The target is the bacterial HTH-type transcriptional regulator IscR: MARLIHMSEAASLALHGALLLASPEGRRWTVRELAKEVAASEAHFYKVIQRLAHQGLVRSIRGPGGGVELTRPPETISFLEIYEAVEGPLSPAGCLLGRPSCPVPGCCFDGLLEAASAQIEDYLAHTTLGEYWRRSEGQGGGPGGPGTAEPG

The starting design is a 70-residue minibinder: MIITATDKDGDDDRIIAELEENEDGNLVYYIYLSMADDDQEFLYEGDIESEDEAIAEMYEVAEEMGLTVQ

Computed backbone of the complex, before any changes:
């Protein structure tokens, strides 16, 4: 059955995990810490990490101060790269009935599915992990700015 | 220290505890995972101060990953 876009739990975990790794805090994360933060089972999240590592997007640093980290600067890693590491190449939407042509005159979506798919792909391809964080900081004055409250 | 644990498909995975010097100069344990299809060892947990805690953590990791310890 054709879909507009496929977004599994694994893709969601990959995007959120990658965003945590790209955080301005600049820390490394153990597998256990990341899984806890995204509220995933450790087994499920570890498989996601393996897929990202297989595609060269993350690596593990051994020893003190170690953990999982991105292999490239966050501003160079697109959401599309993260999505495709888990889901495979993004497929454009076709007819939702799974047919090569609509059975009614002039498809009831009138090109909407193609336009929406293109818009989604464009967003994913041109949004980087670093850009996301810069955009989010500009909106809200989040933690890590000068004068933020100290822990404890 | 290494324990071997078997997943549901019969593949062996390794849970590794290594004693390493931390940033403060103290010897502490780090727990790594290496699954059958992995090409690297992933840091799972660190800064474990005692051998008894490290051993307990290795078995807890196996349980959380759904593995059967050999």
């Amino acid at each position: 059955m054709a879909r507009l876009i496929h977004m599994s739990e694994a893709a969601s975990l990959a995007l959120h995990g990658a965003l945590l790794l790209a955080s301005p805090e600049g820390r490394r994360w153990t597998v256990r810490e990341l899984a806890k933060e995204v509220a995933a089972s450790e087994a499920h999240f570890y498989k996601v990490i393996q897929r990202l590592a297989h595609q060269g997007l993350v690596r593990s640093i051994r020893g003190p101060g170690g953990g999982v980290e991105l292999t490239r600067p966050p501003e160079t890693i697109s959401f599309l790269e993260i999505y495709e590491a888990v889901e495979g190449p993004l497929s454009p939407a076709g007819c939702l009935l799974g047919r090569p042509s609509c059975p009614v005159p002039g498809c009831c979506f009138d090109g909407l599915l193609e336009a929406a798919s293109a818009q989604i792909e464009d967003y994913l391809a041109h949004t980087t992990l670093g850009e996301y964080w810069r955009r989010s900081e500009g909106q809200g004055g989040g933690p890590g700015g000068p004068g933020t409250a100290e822990p404890g | 220290m290494i324990i071997t644990a078997t997943d549901k498909d019969g593949d062996d995975d390794r849970i590794i505890a290594e004693l390493e010097e931390n940033e403060d100069g103290n010897l502490v344990y780090y727990i790594y995972l290496s699954m059958a299809d992995d090409d690297q060892e992933f840091l799972y947990e660190g800064d474990i101060e005692s051998e008894d805690e490290a051993i307990a953590e290795m078995y807890e990791v196996a349980e959380e990953m759904g593995l059967t310890v050999q």

The binder's fourth strand runs beside target Thr30, Val31 and Arg32, with side chains reaching the target helix that bears Glu42, Tyr46 and Ile49. Neighbouring binder strands meet the target loop around Arg62, Gly63 and Pro64. All structures and binding effects here are model predictions, and experiments might show otherwise. Mutations are always in the binder, and each trial is compared with the parent sequence, the best design so far.

In the first trial, binder Phe42 rests against target Tyr46, Ile49, Ala53 and Ser60. Binder Glu64 pairs with target Arg32 but lies near target Glu42, which binder Met65 also touches. Is predicted binding gained or reduced with Phe42Tyr, Glu64Arg and Met65Tyr? Gained, and this variant becomes the parent sequence. Tyr42 keeps the same neighbours, Arg64 forms a salt bridge with target Glu42, and Tyr65 hydrogen-bonds to that glutamate's backbone. Better pairing with the glutamate may outweigh placing Arg64 near target Arg32, though no mutation is tested alone.

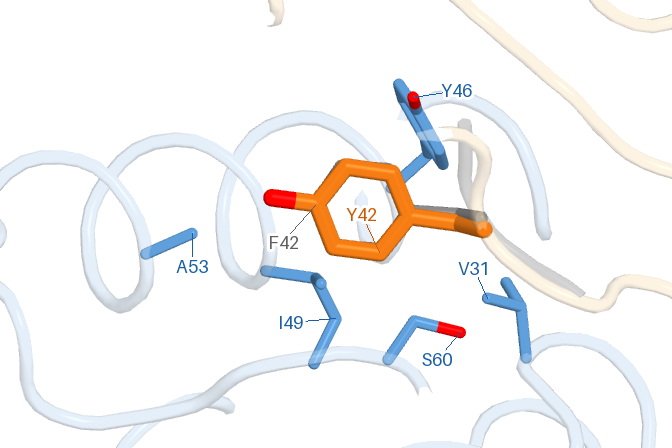
Phe42Tyr beside target Tyr46, Ile49 and Ala53, with the old side chain gray, the new one orange and target residues blue. In every panel, a dashed line is a polar contact in that particular model; only those that persist from model to model count as bonds in the text.

Binder Leu33 touches target Tyr46, Leu43 lies against target Thr30, Gly66 and Gly67, and Glu45 pairs with target Arg32. Is the binder predicted to bind better with Leu33Phe, Leu43Thr and Glu45Gln? No, far worse, and the parent sequence stays. No reliable pose emerges, so the cause is uncertain, but threonine offers less nonpolar surface than leucine and glutamine lacks a charge.

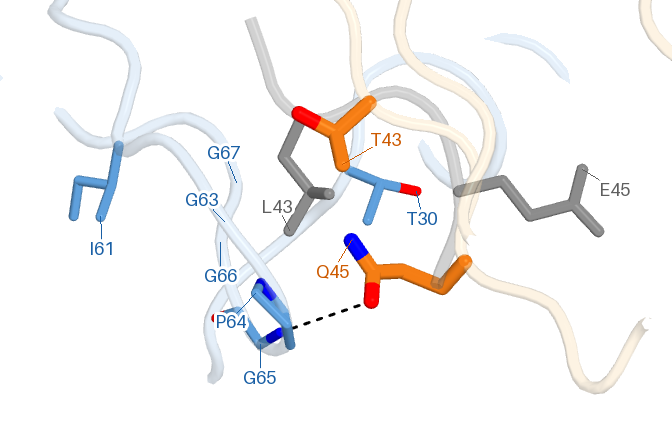
Leu43Thr and Glu45Gln, with target Thr30, Gly66 and Gly67.

Binder Glu18 and Glu41 both form salt bridges with target Arg62, while Leu33 meets target Tyr46. Might the Glu18Pro, Leu33Ala and Glu41Phe variant be expected to bind more poorly? Yes, poorer binding is expected, so it is dropped. Ala33 still touches target Tyr46 and binder Asp7 gains a salt bridge with target Lys47, but Pro18 only grazes target Arg62 and Phe41 makes a backbone hydrogen bond to target Ser60. Losing both charge pairs at the arginine plausibly costs more than is gained.

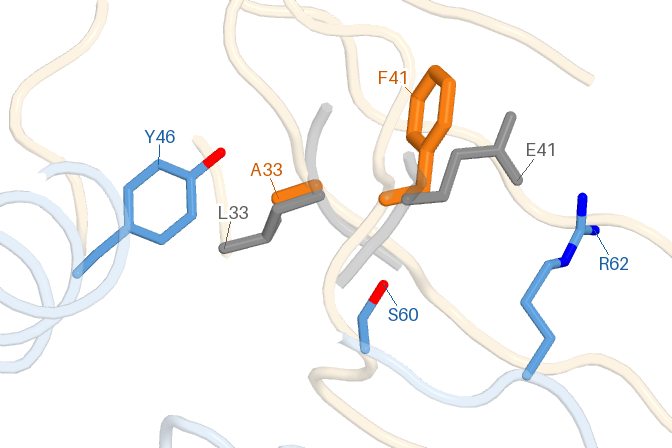
Glu41Phe and Leu33Ala, with target Tyr46, Ser60 and Arg62.

Binder Glu41 and Glu57 pair with target Arg62 and Arg32 respectively, Leu43 bonds to the backbone of target Val31, and Tyr65 covers target Glu42, Ala43 and Tyr46. Can a variant with Glu41Gln, Leu43Phe, Glu57Pro and Tyr65Leu out-bind the parent sequence? No, it is predicted to fall far short and is discarded. Its placement is uncertain; the lost charges or a proline disrupting the binder's helix could be responsible.

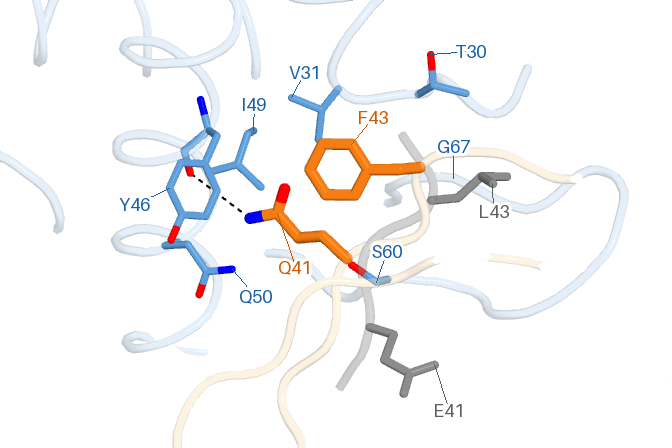
Leu43Phe and Glu41Gln, with target Thr30, Val31 and Tyr46.

Binder Tyr30 lies on target Gly63 and Pro64. Binder Ser34 just brushes target Tyr46, which Met35 and Tyr42 contact more fully. What outcome is expected from Tyr30Val, Ser34Val, Met35Trp and Tyr42His? Binding is likely impaired, and the parent sequence stands. There is no dependable pose to inspect, but replacing both tyrosines with smaller residues may leave the target less well covered.

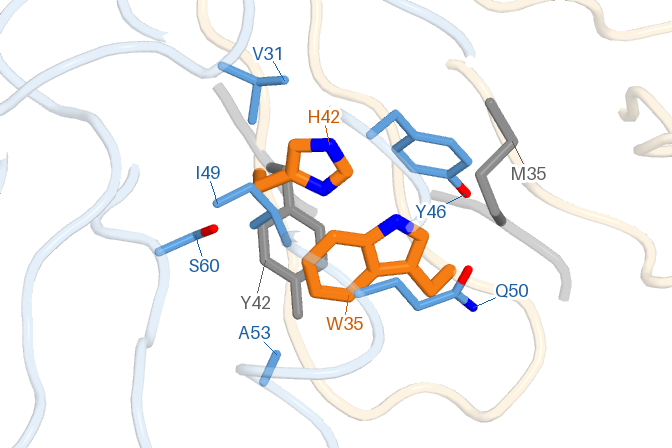
Tyr42His and Met35Trp, with target Tyr46, Ile49 and Gln50.

Binder Glu18 and Glu20 pair with target Arg62, Leu33 touches target Tyr46, and Asp38 hydrogen-bonds to target Tyr46 and Gln50. Is predicted binding gained or reduced with Glu18Pro, Glu20Ile, Leu33Met and Asp38Arg? Greatly reduced, so none is kept. The model cannot place this variant with confidence. Removing acids near the arginine is again a suspect, as is proline within a strand.

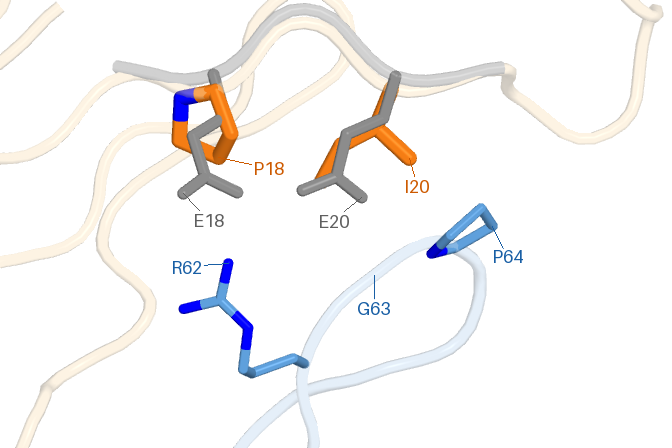
Glu20Ile and Glu18Pro overlaid on the parent's pose, with target Arg62, Gly63 and Pro64.

Binder Leu33 and Tyr42 share target Tyr46, and Tyr42 also reaches target Ile49 and Ala53. Should the binder bind better with Leu33Phe and Tyr42Lys? No, the prediction is much worse, and the parent sequence remains. No trustworthy pose results. Lysine would put a charge on a largely nonpolar patch, although Leu33Phe, present in an earlier loss too, may share the blame.

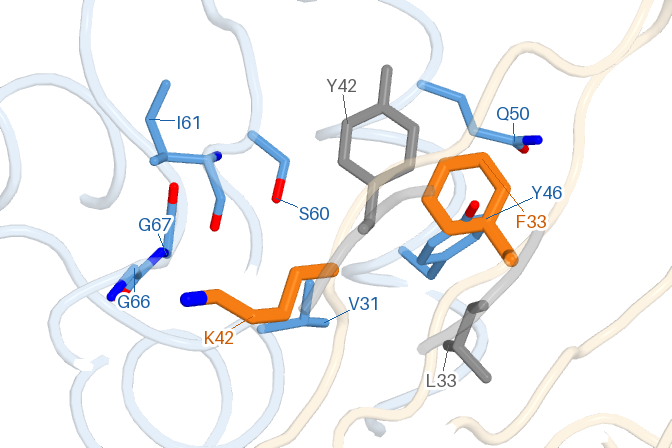
Tyr42Lys and Leu33Phe overlaid on the parent's pose, with target Val31, Tyr46 and Ser60.

Binder Thr6 has no lasting target contact, whereas Tyr44 touches target Val31, Arg32 and Glu42 and hydrogen-bonds to the latter two. Might the Thr6Ile and Tyr44Glu variant be expected to bind more poorly? Yes, much more poorly, and it is set aside. The pose is unresolved, but a glutamate at 44 could be repelled by target Glu42 while supplying little nonpolar contact.

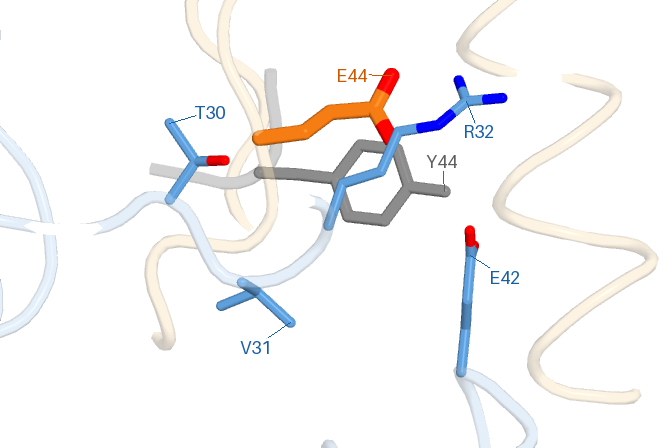
Tyr44Glu overlaid on the parent's pose, with target Val31, Arg32 and Glu42.

Binder Glu23 skims target Pro64, Glu41 pairs with target Arg62, and Tyr42 sits by target Tyr46 and Ile49. Can a variant with Glu23Pro, Glu41Arg and Tyr42Phe out-bind the parent sequence? No, it falls short in the prediction and is not kept. Pro23 has no stable contact, Arg41 loses the salt bridge, and Phe42 trades target Tyr46 for target Val31 and Val68. Binder Met35 and Asp38 also let go of that tyrosine, so weaker engagement of both it and the arginine may explain the result.

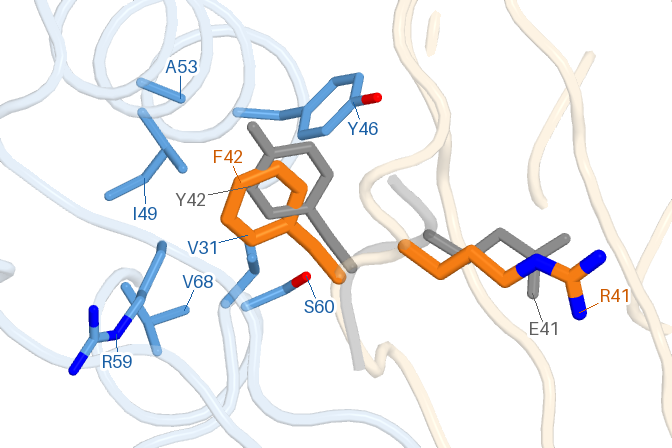
Tyr42Phe and Glu41Arg, with target Val31, Tyr46, Ile49 and Ser60.

Binder Tyr32 lies against target Arg62 and hydrogen-bonds to the backbone of target Gly63, while Arg64 and Tyr65 hold target Glu42. What outcome is expected from Tyr32Gly, Arg64Asn and Tyr65Lys? Binding is likely much impaired, leaving the parent sequence in place. No convincing pose is found, perhaps because two rings and a salt bridge disappear together.

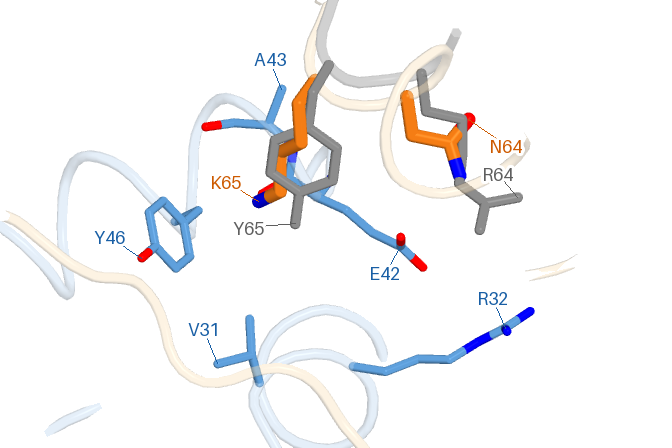
Tyr65Lys and Arg64Asn overlaid on the parent's pose, with target Arg32, Glu42 and Tyr46.

Binder Leu43 and Tyr44 make backbone hydrogen bonds along target Thr30 to Arg32, with Leu43 beside target Gly66 and Tyr44 reaching target Glu42. Is predicted binding gained or reduced with Leu43Ile and Tyr44Met? Gained by a wide margin, giving a new parent sequence. Ile43 touches target Thr30 and Gly66, Met44 meets target Tyr46, and binder Glu20 settles against target Gly63 and Pro64. Isoleucine favors strands and methionine is flexible, which may improve the fit. Yet the backbone bonds and binder Glu57's salt bridge with target Arg32 are lost, so the contacts do not readily explain the gain.

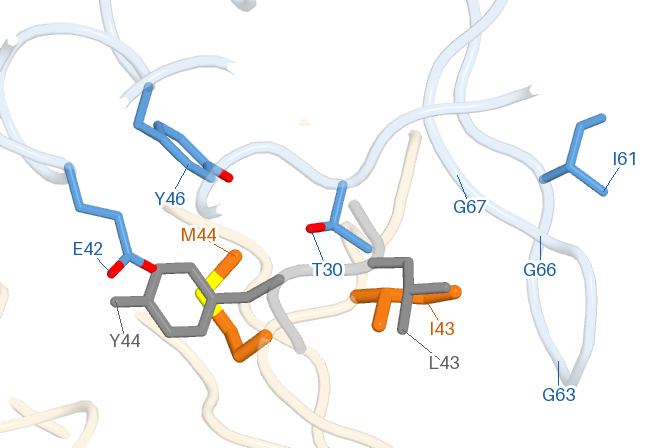
Leu43Ile and Tyr44Met, with target Thr30, Tyr46 and Gly66.

Binder Tyr32 contacts target Arg62 and Gly63, Asp38 bonds to target Tyr46 and Gln50, and Ile43 meets target Thr30 and Gly66. Is the binder predicted to bind better with Tyr32Lys, Asp38Ala and Ile43Thr? No, far worse, so the parent sequence is retained. The binder has no assured placement. Lysine may be repelled by the target arginine, and the other mutations remove hydrogen bonding and nonpolar bulk.

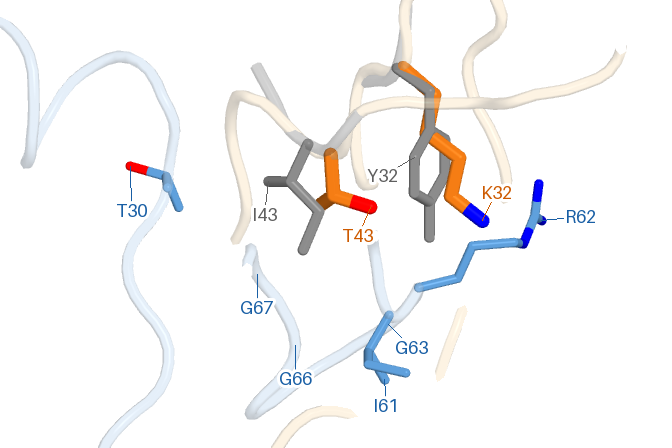
Ile43Thr and Tyr32Lys overlaid on the parent's pose, with target Thr30, Arg62 and Gly66.

Binder Glu41 engages target Ser60 and Arg62, while Glu57 now hardly reaches target Arg32. Might the Glu41Arg and Glu57Asp variant be expected to bind more poorly? Yes, far poorer binding is expected, and it is rejected. Without a reliable pose, the likelier explanation is the reversed charge beside target Arg62, since the other mutation is conservative.

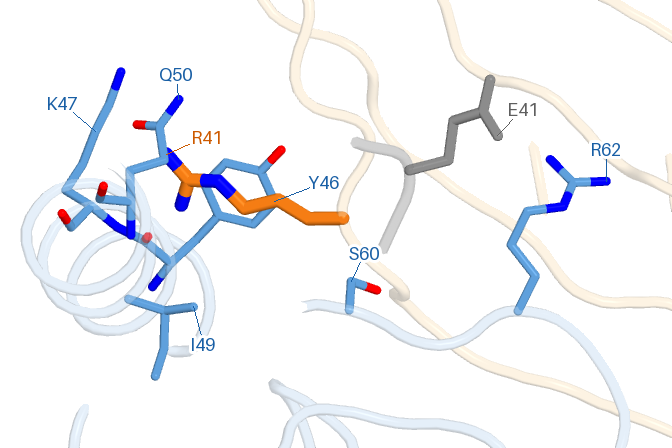
Glu41Arg overlaid on the parent's pose, with target Tyr46, Ser60 and Arg62.

Binder Met35 touches target Tyr46 and Lys47, Gln40 bonds to target Ser60, and Glu41 and Glu45 pair with target Arg62 and Arg32 respectively. Can a variant with Met35Gln, Gln40Pro, Glu41Ile and Glu45Ser out-bind the parent sequence? Yes, it is predicted to, and it becomes the parent sequence. Gln35, Pro40 and Ser45 make little or no contact, but the pose shifts and Ile41 nestles against target Tyr46, Ile49 and Gln50. The strand appears to slide by one residue: Tyr42 now meets the target glycine loop and, with Ile43, restores backbone bonds to target Val31 and Arg32. Binder Asp7 and Asp38 also gain target Lys47 and His54 respectively. This rearrangement may more than repay the lost salt bridges.

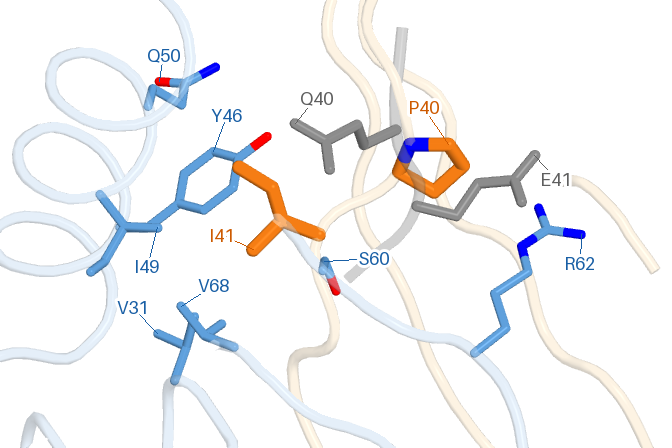
Glu41Ile and Gln40Pro, with target Tyr46, Ile49, Gln50 and Arg62.

Binder Tyr30 covers target Gly63 and Pro64, Tyr42 lies against target Thr30, Arg62, Gly66 and Gly67, Ile43 touches target Val31 and Tyr46, and Arg64 pairs with target Glu42. What outcome is expected from Tyr30Met, Tyr42His, Ile43Lys and Arg64His? Binding is likely severely impaired, and the parent sequence holds. No clear pose survives; a lysine among nonpolar neighbours is one plausible cause among several.

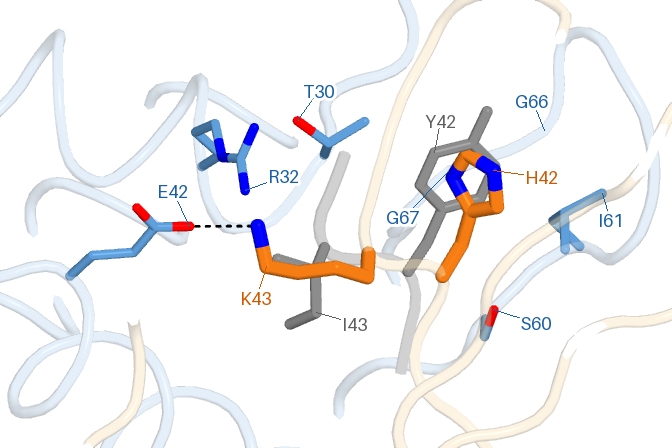
Tyr42His and Ile43Lys, with target Thr30, Arg32, Gly66 and Gly67.

Binder Tyr32 rests on target Arg62, Leu33 and Ile41 touch target Tyr46, and Arg64 pairs with target Glu42. Is predicted binding gained or reduced with Tyr32Arg, Leu33Ile, Ile41Glu and Arg64Asn? Sharply reduced, and the variant is dropped. The pose is again doubtful. Glutamate suited position 41 when it faced target Arg62, but in the shifted pose it would face nonpolar Ile49, while the new binder arginine could repel that target arginine.

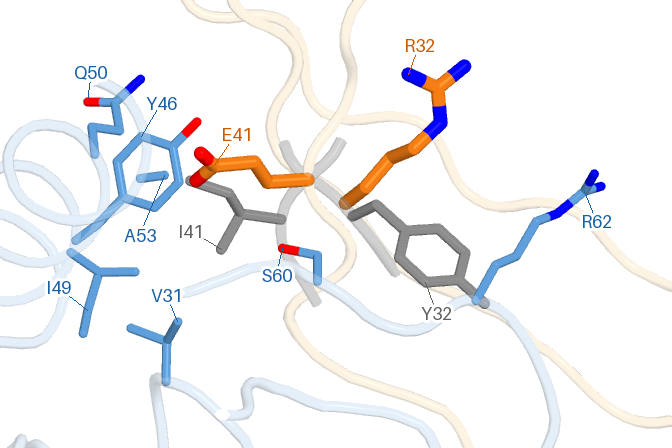
Ile41Glu and Tyr32Arg, with target Tyr46, Ile49 and Arg62.

The best design comes from the fourteenth trial and is predicted to bind far better than the starting design, with a confidently modelled interface: MIITATDKDGDDDRIIAELEENEDGNLVYYIYLSQADDDPIYIMSGDIESEDEAIAEMYEVAERYGLTVQ

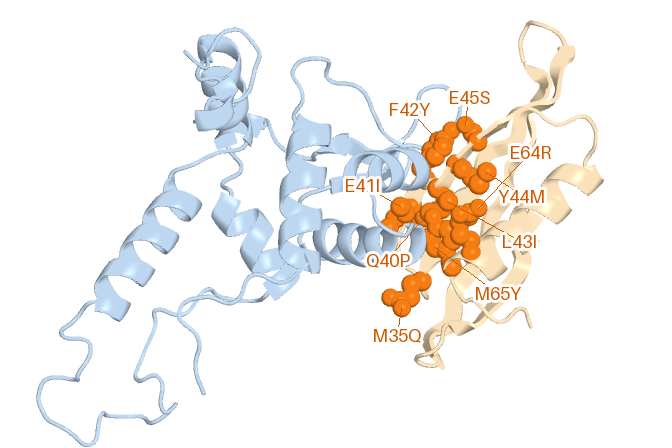
The final complex, with the target pale blue, the binder pale orange and side chains that differ from the start as orange spheres.

The predictions favor a binder strand whose backbone pairs with target Val31 and Arg32. On it, nonpolar Ile41 and Ile43 cover target Ile49, Tyr46 and Val31, helped by Leu33 next door, while Tyr42 lies on the target glycine loop and Met44 against target Arg32. Binder Tyr30 and Tyr32 supply rings for target Arg62 to Pro64, and Tyr65 spans target Glu42 to Tyr46. Around this core, the favored design matches charges and hydrogen bonds: binder Asp7, Glu18, Glu60 and Asp38 meet target Lys47, Arg62, Arg32 and His54 respectively, and binder Arg64 meets target Glu42.

The predictions disfavor charged or small polar residues at binder positions 42 and 43, glutamate at 44, positive charges facing target Arg62, and loss of the tyrosines at 30, 32 and 65. Because mutations always come in groups, these preferences are inferences, and position 41 shows that they can change with the pose.